# Tuning a minibinder against a DUF1990 domain-containing protein

The target was a DUF1990 domain-containing protein.

Target sequence: MSRHEQPPLYEVQKARLEAYSKAQASFDLTRMNEYTSKTGWHIDDYEEELPAEAPGAPVPGGSFEAAQQVLRNYSFPPPELITGIFVPDTPLEDRVMVLRGRFLFFTFWFGVRVGKVINEQRTAPDGTLEAVWGYNYHTLEGHFEQGQIEFTIHKQLNTGRVLMRIHAVSKTGHISNPFYRIGFRLFGRSLQRRFAHGSMHRTRQQVQDMLRKGKTSPPPSETPVQPVGTEQLPEGMAARVDEHVEQRQEHGEQ

Starting binder sequence: QTLPEYIQNNPAFTMEDVLSAMQRLIEKQERDDDDDDDDDEEEERFEVAAALWIKLYRMLQAQ

This is the structural model for those sequences.
Amino acid sequence: MSRHEQPPLYEVQKARLEAYSKAQASFDLTRMNEYTSKTGWHIDDYEEELPAEAPGAPVPGGSFEAAQQVLRNYSFPPPELITGIFVPDTPLEDRVMVLRGRFLFFTFWFGVRVGKVINEQRTAPDGTLEAVWGYNYHTLEGHFEQGQIEFTIHKQLNTGRVLMRIHAVSKTGHISNPFYRIGFRLFGRSLQRRFAHGSMHRTRQQVQDMLRKGKTSPPPSETPVQPVGTEQLPEGMAARVDEHVEQRQEHGEQ
Amino acid sequence: QTLPEYIQNNPAFTMEDVLSAMQRLIEKQERDDDDDDDDDEEEERFEVAAALWIKLYRMLQAQ
Repeated sequence: MSRHEQPPLYEVQKARLEAYSKAQASFDLTRMNEYTSKTGWHIDDYEEELPAEAPGAPVPGGSFEAAQQVLRNYSFPPPELITGIFVPDTPLEDRVMVLRGRFLFFTFWFGVRVGKVINEQRTAPDGTLEAVWGYNYHTLEGHFEQGQIEFTIHKQLNTGRVLMRIHAVSKTGHISNPFYRIGFRLFGRSLQRRFAHGSMHRTRQQVQDMLRKGKTSPPPSETPVQPVGTEQLPEGMAARVDEHVEQRQEHGEQ
Repeated sequence: QTLPEYIQNNPAFTMEDVLSAMQRLIEKQERDDDDDDDDDEEEERFEVAAALWIKLYRMLQAQ
């Protein structure tokens, strides 16, 4: 008999996951090189140091591998901002997520899809070799945010330095509800910065905890996610917000 | 009382006053995107913006 635990969010949100699995990207991914600050896009880069390792290839059980697990599990976003919901056994390169965003007493729903898993060795501009692991995801149809965010862990092989980087390309799509449009203009950039810094801080904390314990089983990305008031949100209300944003065309099309 | 508390508790603010204050915050932020090197000042502006937005929400619910 199951021990009175609440069902996992990926079961509770199955309908949203199924809908997003069929959705298209909310912008043209084949034109990524055209999305620059000159064409109205925000380009944001962040970097944070993680615990260093011995020089050379990534150390088994070390900082690079621990960070890779944190990223894979999607356990790094601040839970007061973003909760990631996905089917746990799906390969990362096939992952679709429902992101539950929270701000004040409002809840926002986003669909994202992993576009690329990065696993390579690079030569940095200064000639040093680094190991790189990470992935990106992009927004799907059904919400106002358009963008791609990439999370990468880098190890400089000659020094053993380990870094986390976030590279984000974003633009706000049409928001038909004026109240939410004002809200995003007031808060959107600040919340994006809080997400990035909070995510890197939480990644470092989880890596440090995993190294201290010597061997780790980091929790799934929805850990320790428990449903809160949003499961009681009328299903039509959430769908109407998403539909409202998608259906209202920007006035500039005329 | 703090400015956010004043905004929440002052019944003399009209919807137009709230919208105008929010518009000024938006314009300042969009005009000078890399202005903030003081976290305390940014946090205060964030709290004022939140108070205004919540007040607008409550005014809309009361209609």

All structures and binding outcomes described here were computed, not measured.

## The arginine edge and the face beside it

The first candidate gave the starting design E30L/D33H, and it was predicted to bind far worse. Binder E30, on helix 2, had formed a salt bridge with target R185, while D33, in the following loop, only grazed target R189. Leucine cannot pair with an arginine's charge, which may have mattered, but the candidate had no reliable placement on the target from which to read new contacts. The starting design remained the parent.

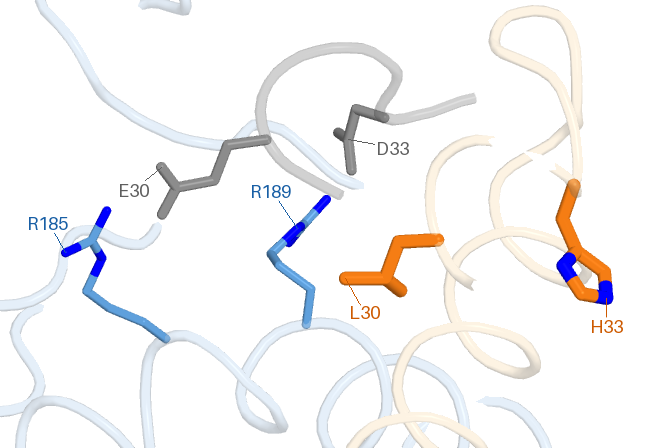
E30L/D33H laid onto the parent's pose near target R185 and R189, with old side chains gray, new ones orange and target residues blue. Throughout, dashed lines are the polar contacts of just the one model drawn; a bond that most other predictions lack is treated as absent in the text.

Following M22L/A49F/I54V, predicted affinity fell sharply relative to the parent. Binder M22 had rested against target I182 and L186. On helix 3, A49 had met target L186 and F187, and I54 target L104 and F105. All three positions stayed hydrophobic, yet no convincing complex emerged. Shape was the likelier problem, perhaps a phenyl ring crowding the space of alanine's methyl.

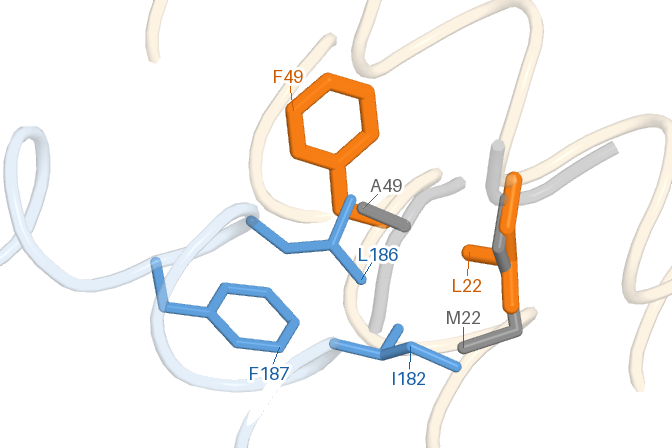
A49F and M22L beside target I182, L186 and F187.

The computed verdict on E30S/E42W/A50G was greatly reduced binding. The binder shifted, and its salt bridges from E30 to target R185 and from E42 to target R193 disappeared. The new W42, on helix 3, lay against target S190 and R194, while G50 scarcely reached target L104 and F187, where alanine had packed. Glycine also tends to loosen helices, so there were several possible causes.

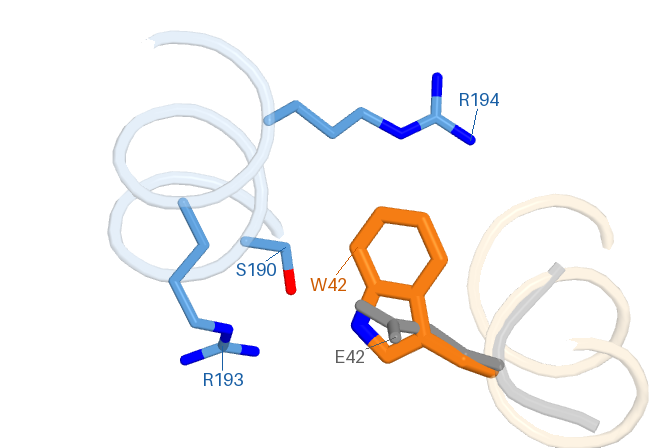
E42W with target S190, R193 and R194, the old binder laid onto the new pose.

## The aromatic side chains of helix 3

Given E30Q/A49Y/W53A, the binder was expected to bind much more weakly. Binder W53 had nestled among target F103, L104, F106, F179, Y180, G183 and F187, hydrogen-bonding to the backbone of F179. Alanine could neither fill that hydrophobic pocket nor supply the bond. The candidate also lost a charge at 30 and gained bulk at 49, however, and yielded no trustworthy pose to help separate these effects.

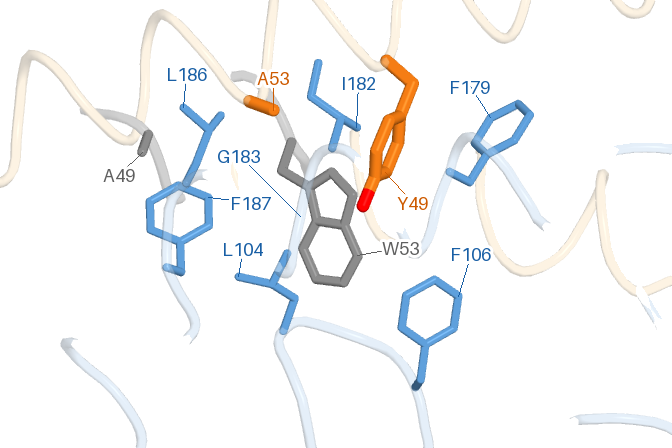
W53A and A49Y among target L104, F106, F179, L186 and F187.

With Q23M/E42S/F46V, modelled affinity decreased from the parent's. Binder F46 had spanned target F103, F187, S190, L191 and R194, of which valine reached only F187. S42 gave up the bridge to target R193, and the unchanged binder E43 lost its own to target R194. On helix 2, M23 brushed target R185 just as glutamine had, so the damage probably lay on helix 3.

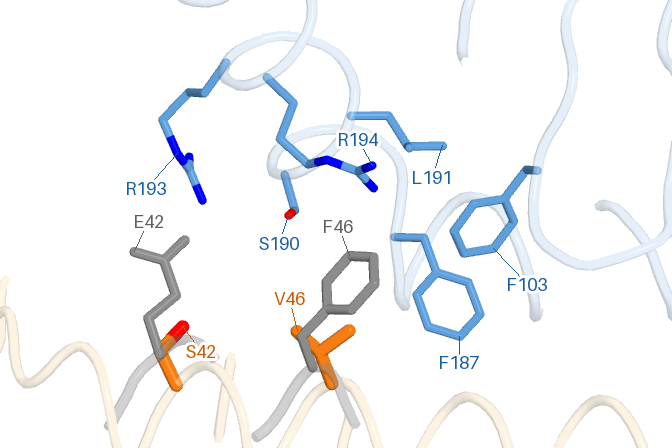
F46V and E42S with target F103, F187, S190, L191, R193 and R194.

For M22Q/L56Y/Y57F, the prediction was a large loss of binding. Binder L56 had leaned on target F179, and Y57 on target F105, F106 and F179. The substitutions enlarged the former, removed the hydroxyl from the latter, and put a polar amide where M22 had met target I182 and L186. The candidate could not be placed with confidence, leaving the cause unresolved.

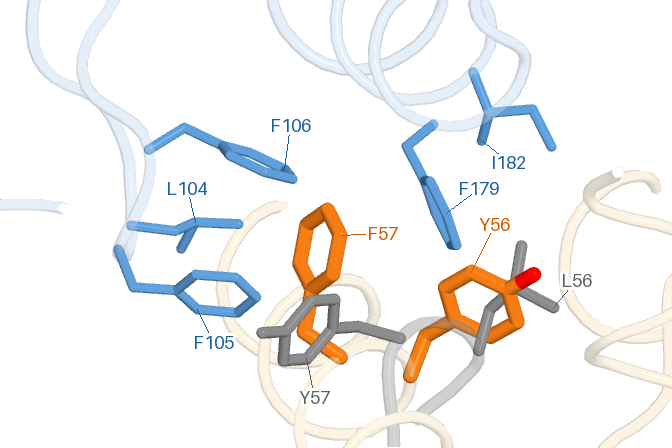
Y57F and L56Y near target F105, F106 and F179.

A binder carrying E43Q/F46A was predicted to bind worse than the parent. Q43 no longer paired with target R194, and A46 kept only a glancing contact with target F187. This echoed the F46V candidate: both lost the ring and the neighbouring salt bridge together, suggesting that this patch mattered without showing which feature mattered more.

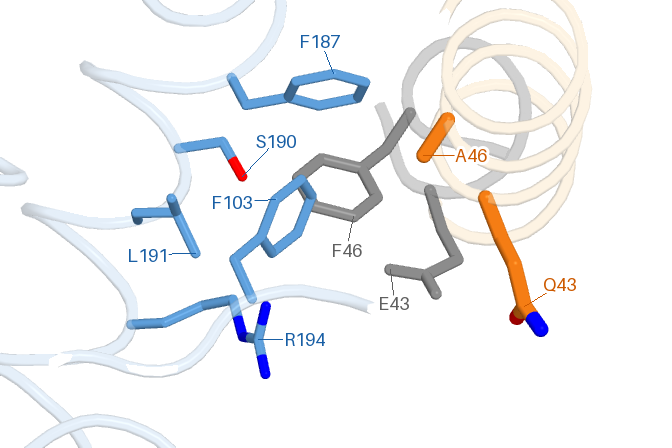
F46A and E43Q with target F103, F187, S190, L191 and R194.

After W53Y/I54T, predicted affinity was roughly maintained. Binder Y53 kept the hydrogen bond to the target F179 backbone and sat among target F105, F106, F179, I182, G183, L186 and F187. T54 retained target F105 but not L104, and binder Y57 lost target F106. Another aromatic hydrogen-bond donor apparently could stand in for tryptophan, but neither substitution was carried forward.

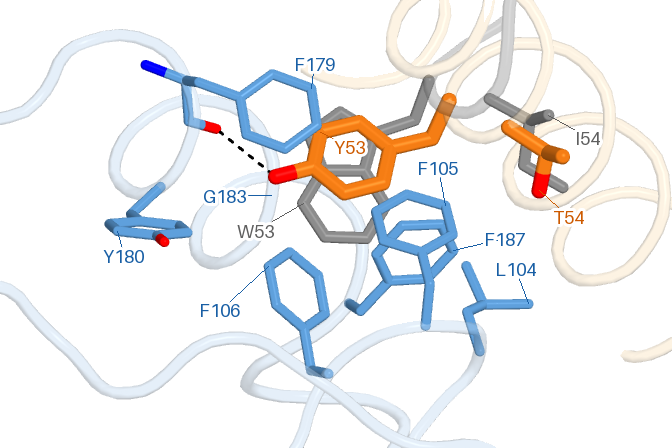
W53Y and I54T among target L104, F105, F106, F179 and F187.

The modelled verdict on Q29Y/E42W/W53M was much weaker binding. Binder M53 still touched target F106, F179, L186 and F187, but had no ring or hydrogen bond, a plausible cause. W42 lay along target R189, S190 and R193, and Y29, on helix 2, merely skimmed target L186. The pose moved: binder A50 left target L104, Y57 left target F106, and L60 traded target F179 for M237 and a backbone hydrogen bond with target R240. Binder M15 also reached target H244, but these gains evidently did not compensate.

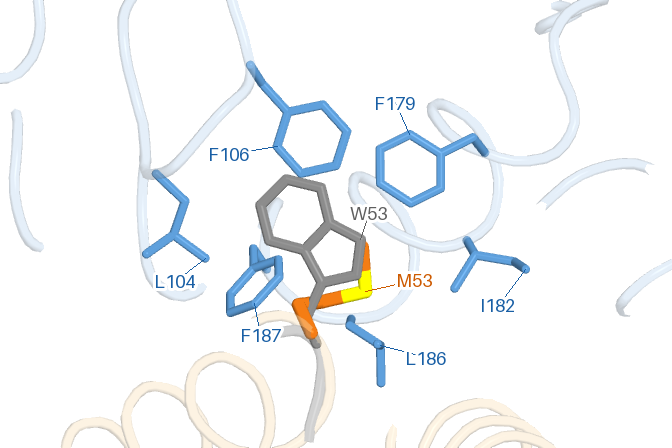
W53M with target F106, F179, L186 and F187, the old binder laid onto the new pose.

## Helices 2 and 3 around target L186 and F187

Given Q29I/E42R, the binder was expected to bind better, and this candidate became the parent. Binder Q29 had hovered at the margins of target R185, L186 and R189, whereas isoleucine settled against L186, a natural hydrophobic partner. R42 replaced the salt bridge to target R193 with a nearby like charge, ordinarily a penalty. The new packing may have outweighed that cost, though neither substitution was tested alone. The E42 bridge, at least, appeared dispensable.

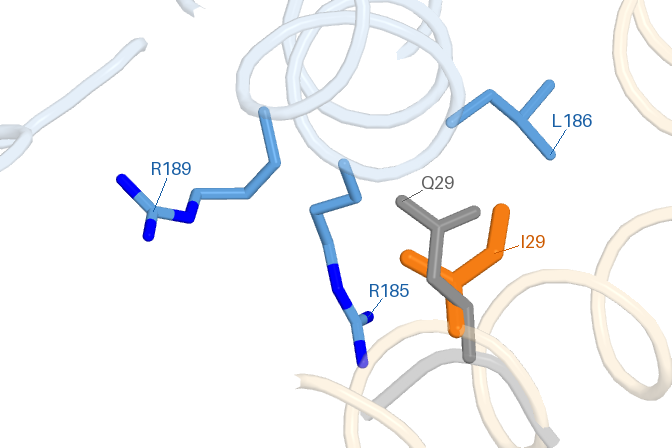
Q29I beside target R185, L186 and R189.

Following A50K/W53Y, computed affinity dropped far below the new parent's. Binder A50 had sat against target F187 and W53 in its pocket, but the candidate found no dependable pose. Since tyrosine at 53 had been tolerated earlier, suspicion fell on the lysine, a long, charged side chain facing a hydrophobic surface at close range.

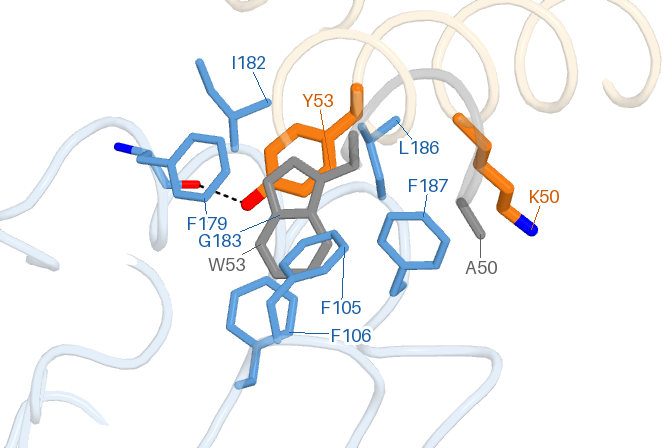
W53Y and A50K with target F106, F179, L186 and F187.

For I26K/E30F/E43M, the prediction was severely reduced binding. Binder I26, on helix 2, had packed against target R185 and L186, while E30 and E43 paired with target R185 and R194 respectively. Removing both acids and adding a lysine plausibly made the binder a poor match for those arginines, although the modelled complex was too uncertain to confirm it.

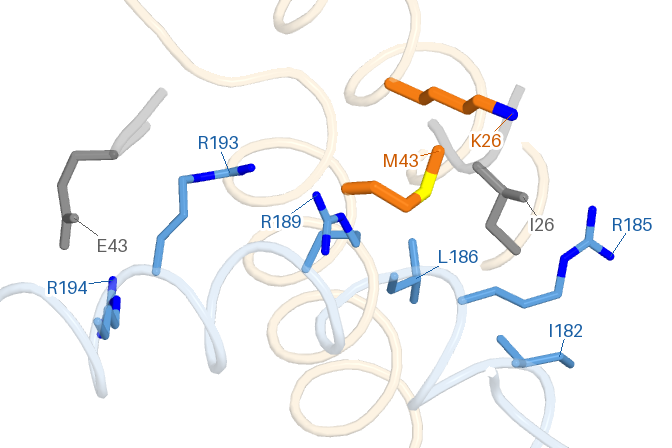
I26K and E43M laid onto the parent's pose near target R185, L186 and R194.

With I26A/E30I/D33P, the binder was predicted to hold the target far less well. Binder A26 still met target R185 and L186, and P33 gained a backbone hydrogen bond with target R193, where the parent's aspartate had no lasting partner. I30, however, only grazed target R185. The lost salt bridge was again a suspect, alongside the smaller side chain at 26 and a stiffer loop.

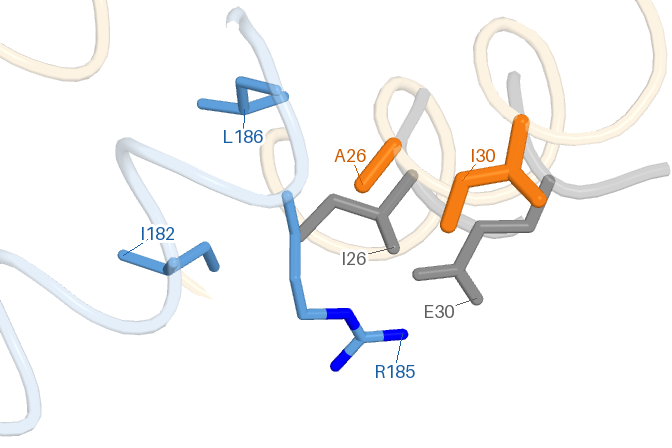
I26A and E30I beside target I182, R185 and L186.

After F13L/M22S/W53Y, predicted affinity increased, and all three substitutions joined the parent. Binder Y53 preserved the hydrogen bond to the target F179 backbone, giving up target F103, L104 and Y180 for I182 and L186, which the shortened S22 now hardly reached. Loop position 13 made no persistent contact before or after. Binder I26 gained target I182 and D33 formed a salt bridge with target R189, while binder F46 lost target L191. Y53 and I26 may have taken over the surface methionine vacated, but the gain could only be credited to the combination.

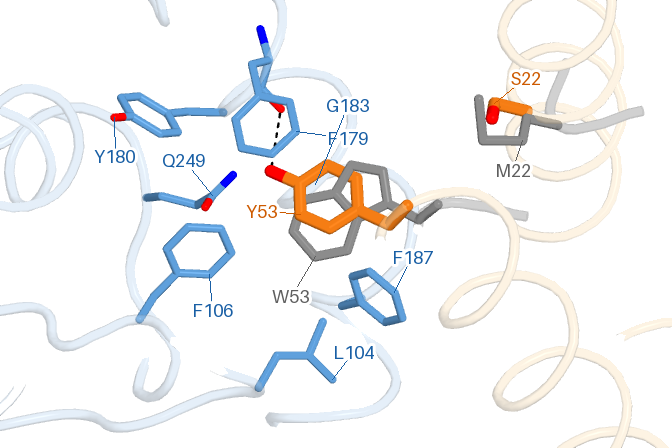
W53Y and M22S with target L104, F106, F179, Y180, G183 and F187.

The computed verdict on E27D/D34G/I54T was essentially unchanged binding, and the parent was kept. Binder positions 27, on helix 2, and 34, in the loop, had no stable target partner in either form. T54 largely withdrew from target L104 and F105. As with the earlier I54T candidate, this suggested that isoleucine's packing there contributed little.

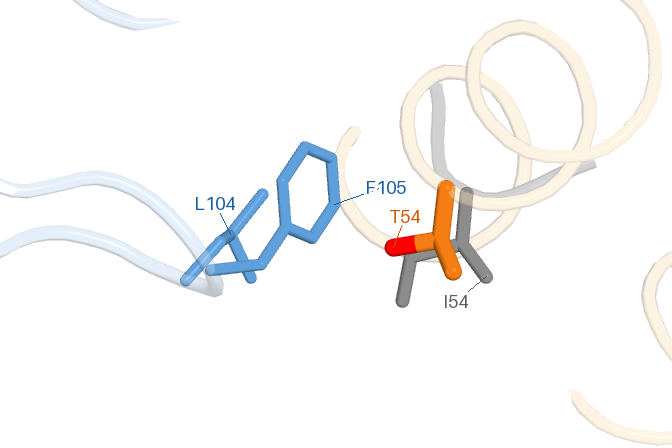
I54T beside target L104 and F105.

## The interface as a whole

The best design carried F13L/M22S/Q29I/E42R/W53Y. It was predicted to bind far better than the starting design, with a confidently modelled interface.

Final binder sequence: QTLPEYIQNNPALTMEDVLSASQRLIEKIERDDDDDDDDDEREERFEVAAALYIKLYRMLQAQ

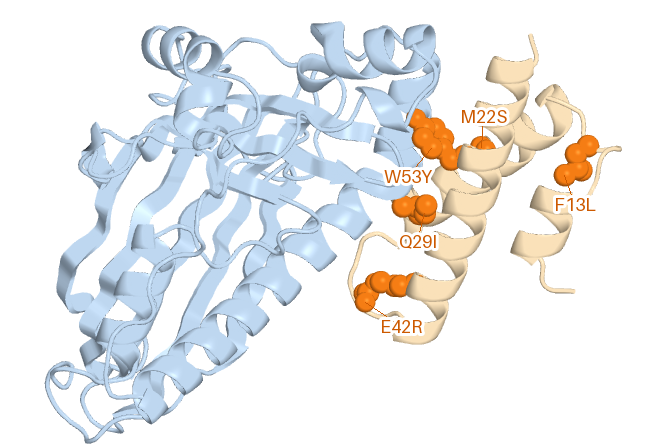
The final complex, with the target pale blue, the binder pale orange and side chains that differ from the start as orange spheres.

The predictions favored a hydrophobic face with acids along its edge. At its centre, binder position 53 did best with an aromatic side chain able to hydrogen-bond to the target F179 backbone, either tyrosine or tryptophan. Position 46 favored phenylalanine against target F103 and F187, and 49 and 50 favored alanine. Binder L25, I26 and I29 supplied aliphatic cover for target L186, while binder L56, Y57 and L60 gathered around target F179.

At the edge, the predictions favored binder E30 opposite target R185, E43 opposite target R194, and D33 within reach of target R189 and R193. Binder position 42 did not need an acid, 22 could be serine in the final combination, and 54 tolerated threonine.

The changes to avoid, by these predictions, were replacing E30 or E43, shrinking F46, removing the ring at 53, putting an aromatic at 49, using glycine or lysine at 50, and exchanging I26 for lysine or alanine. Each came with other substitutions, so these preferences remained inferences from combinations.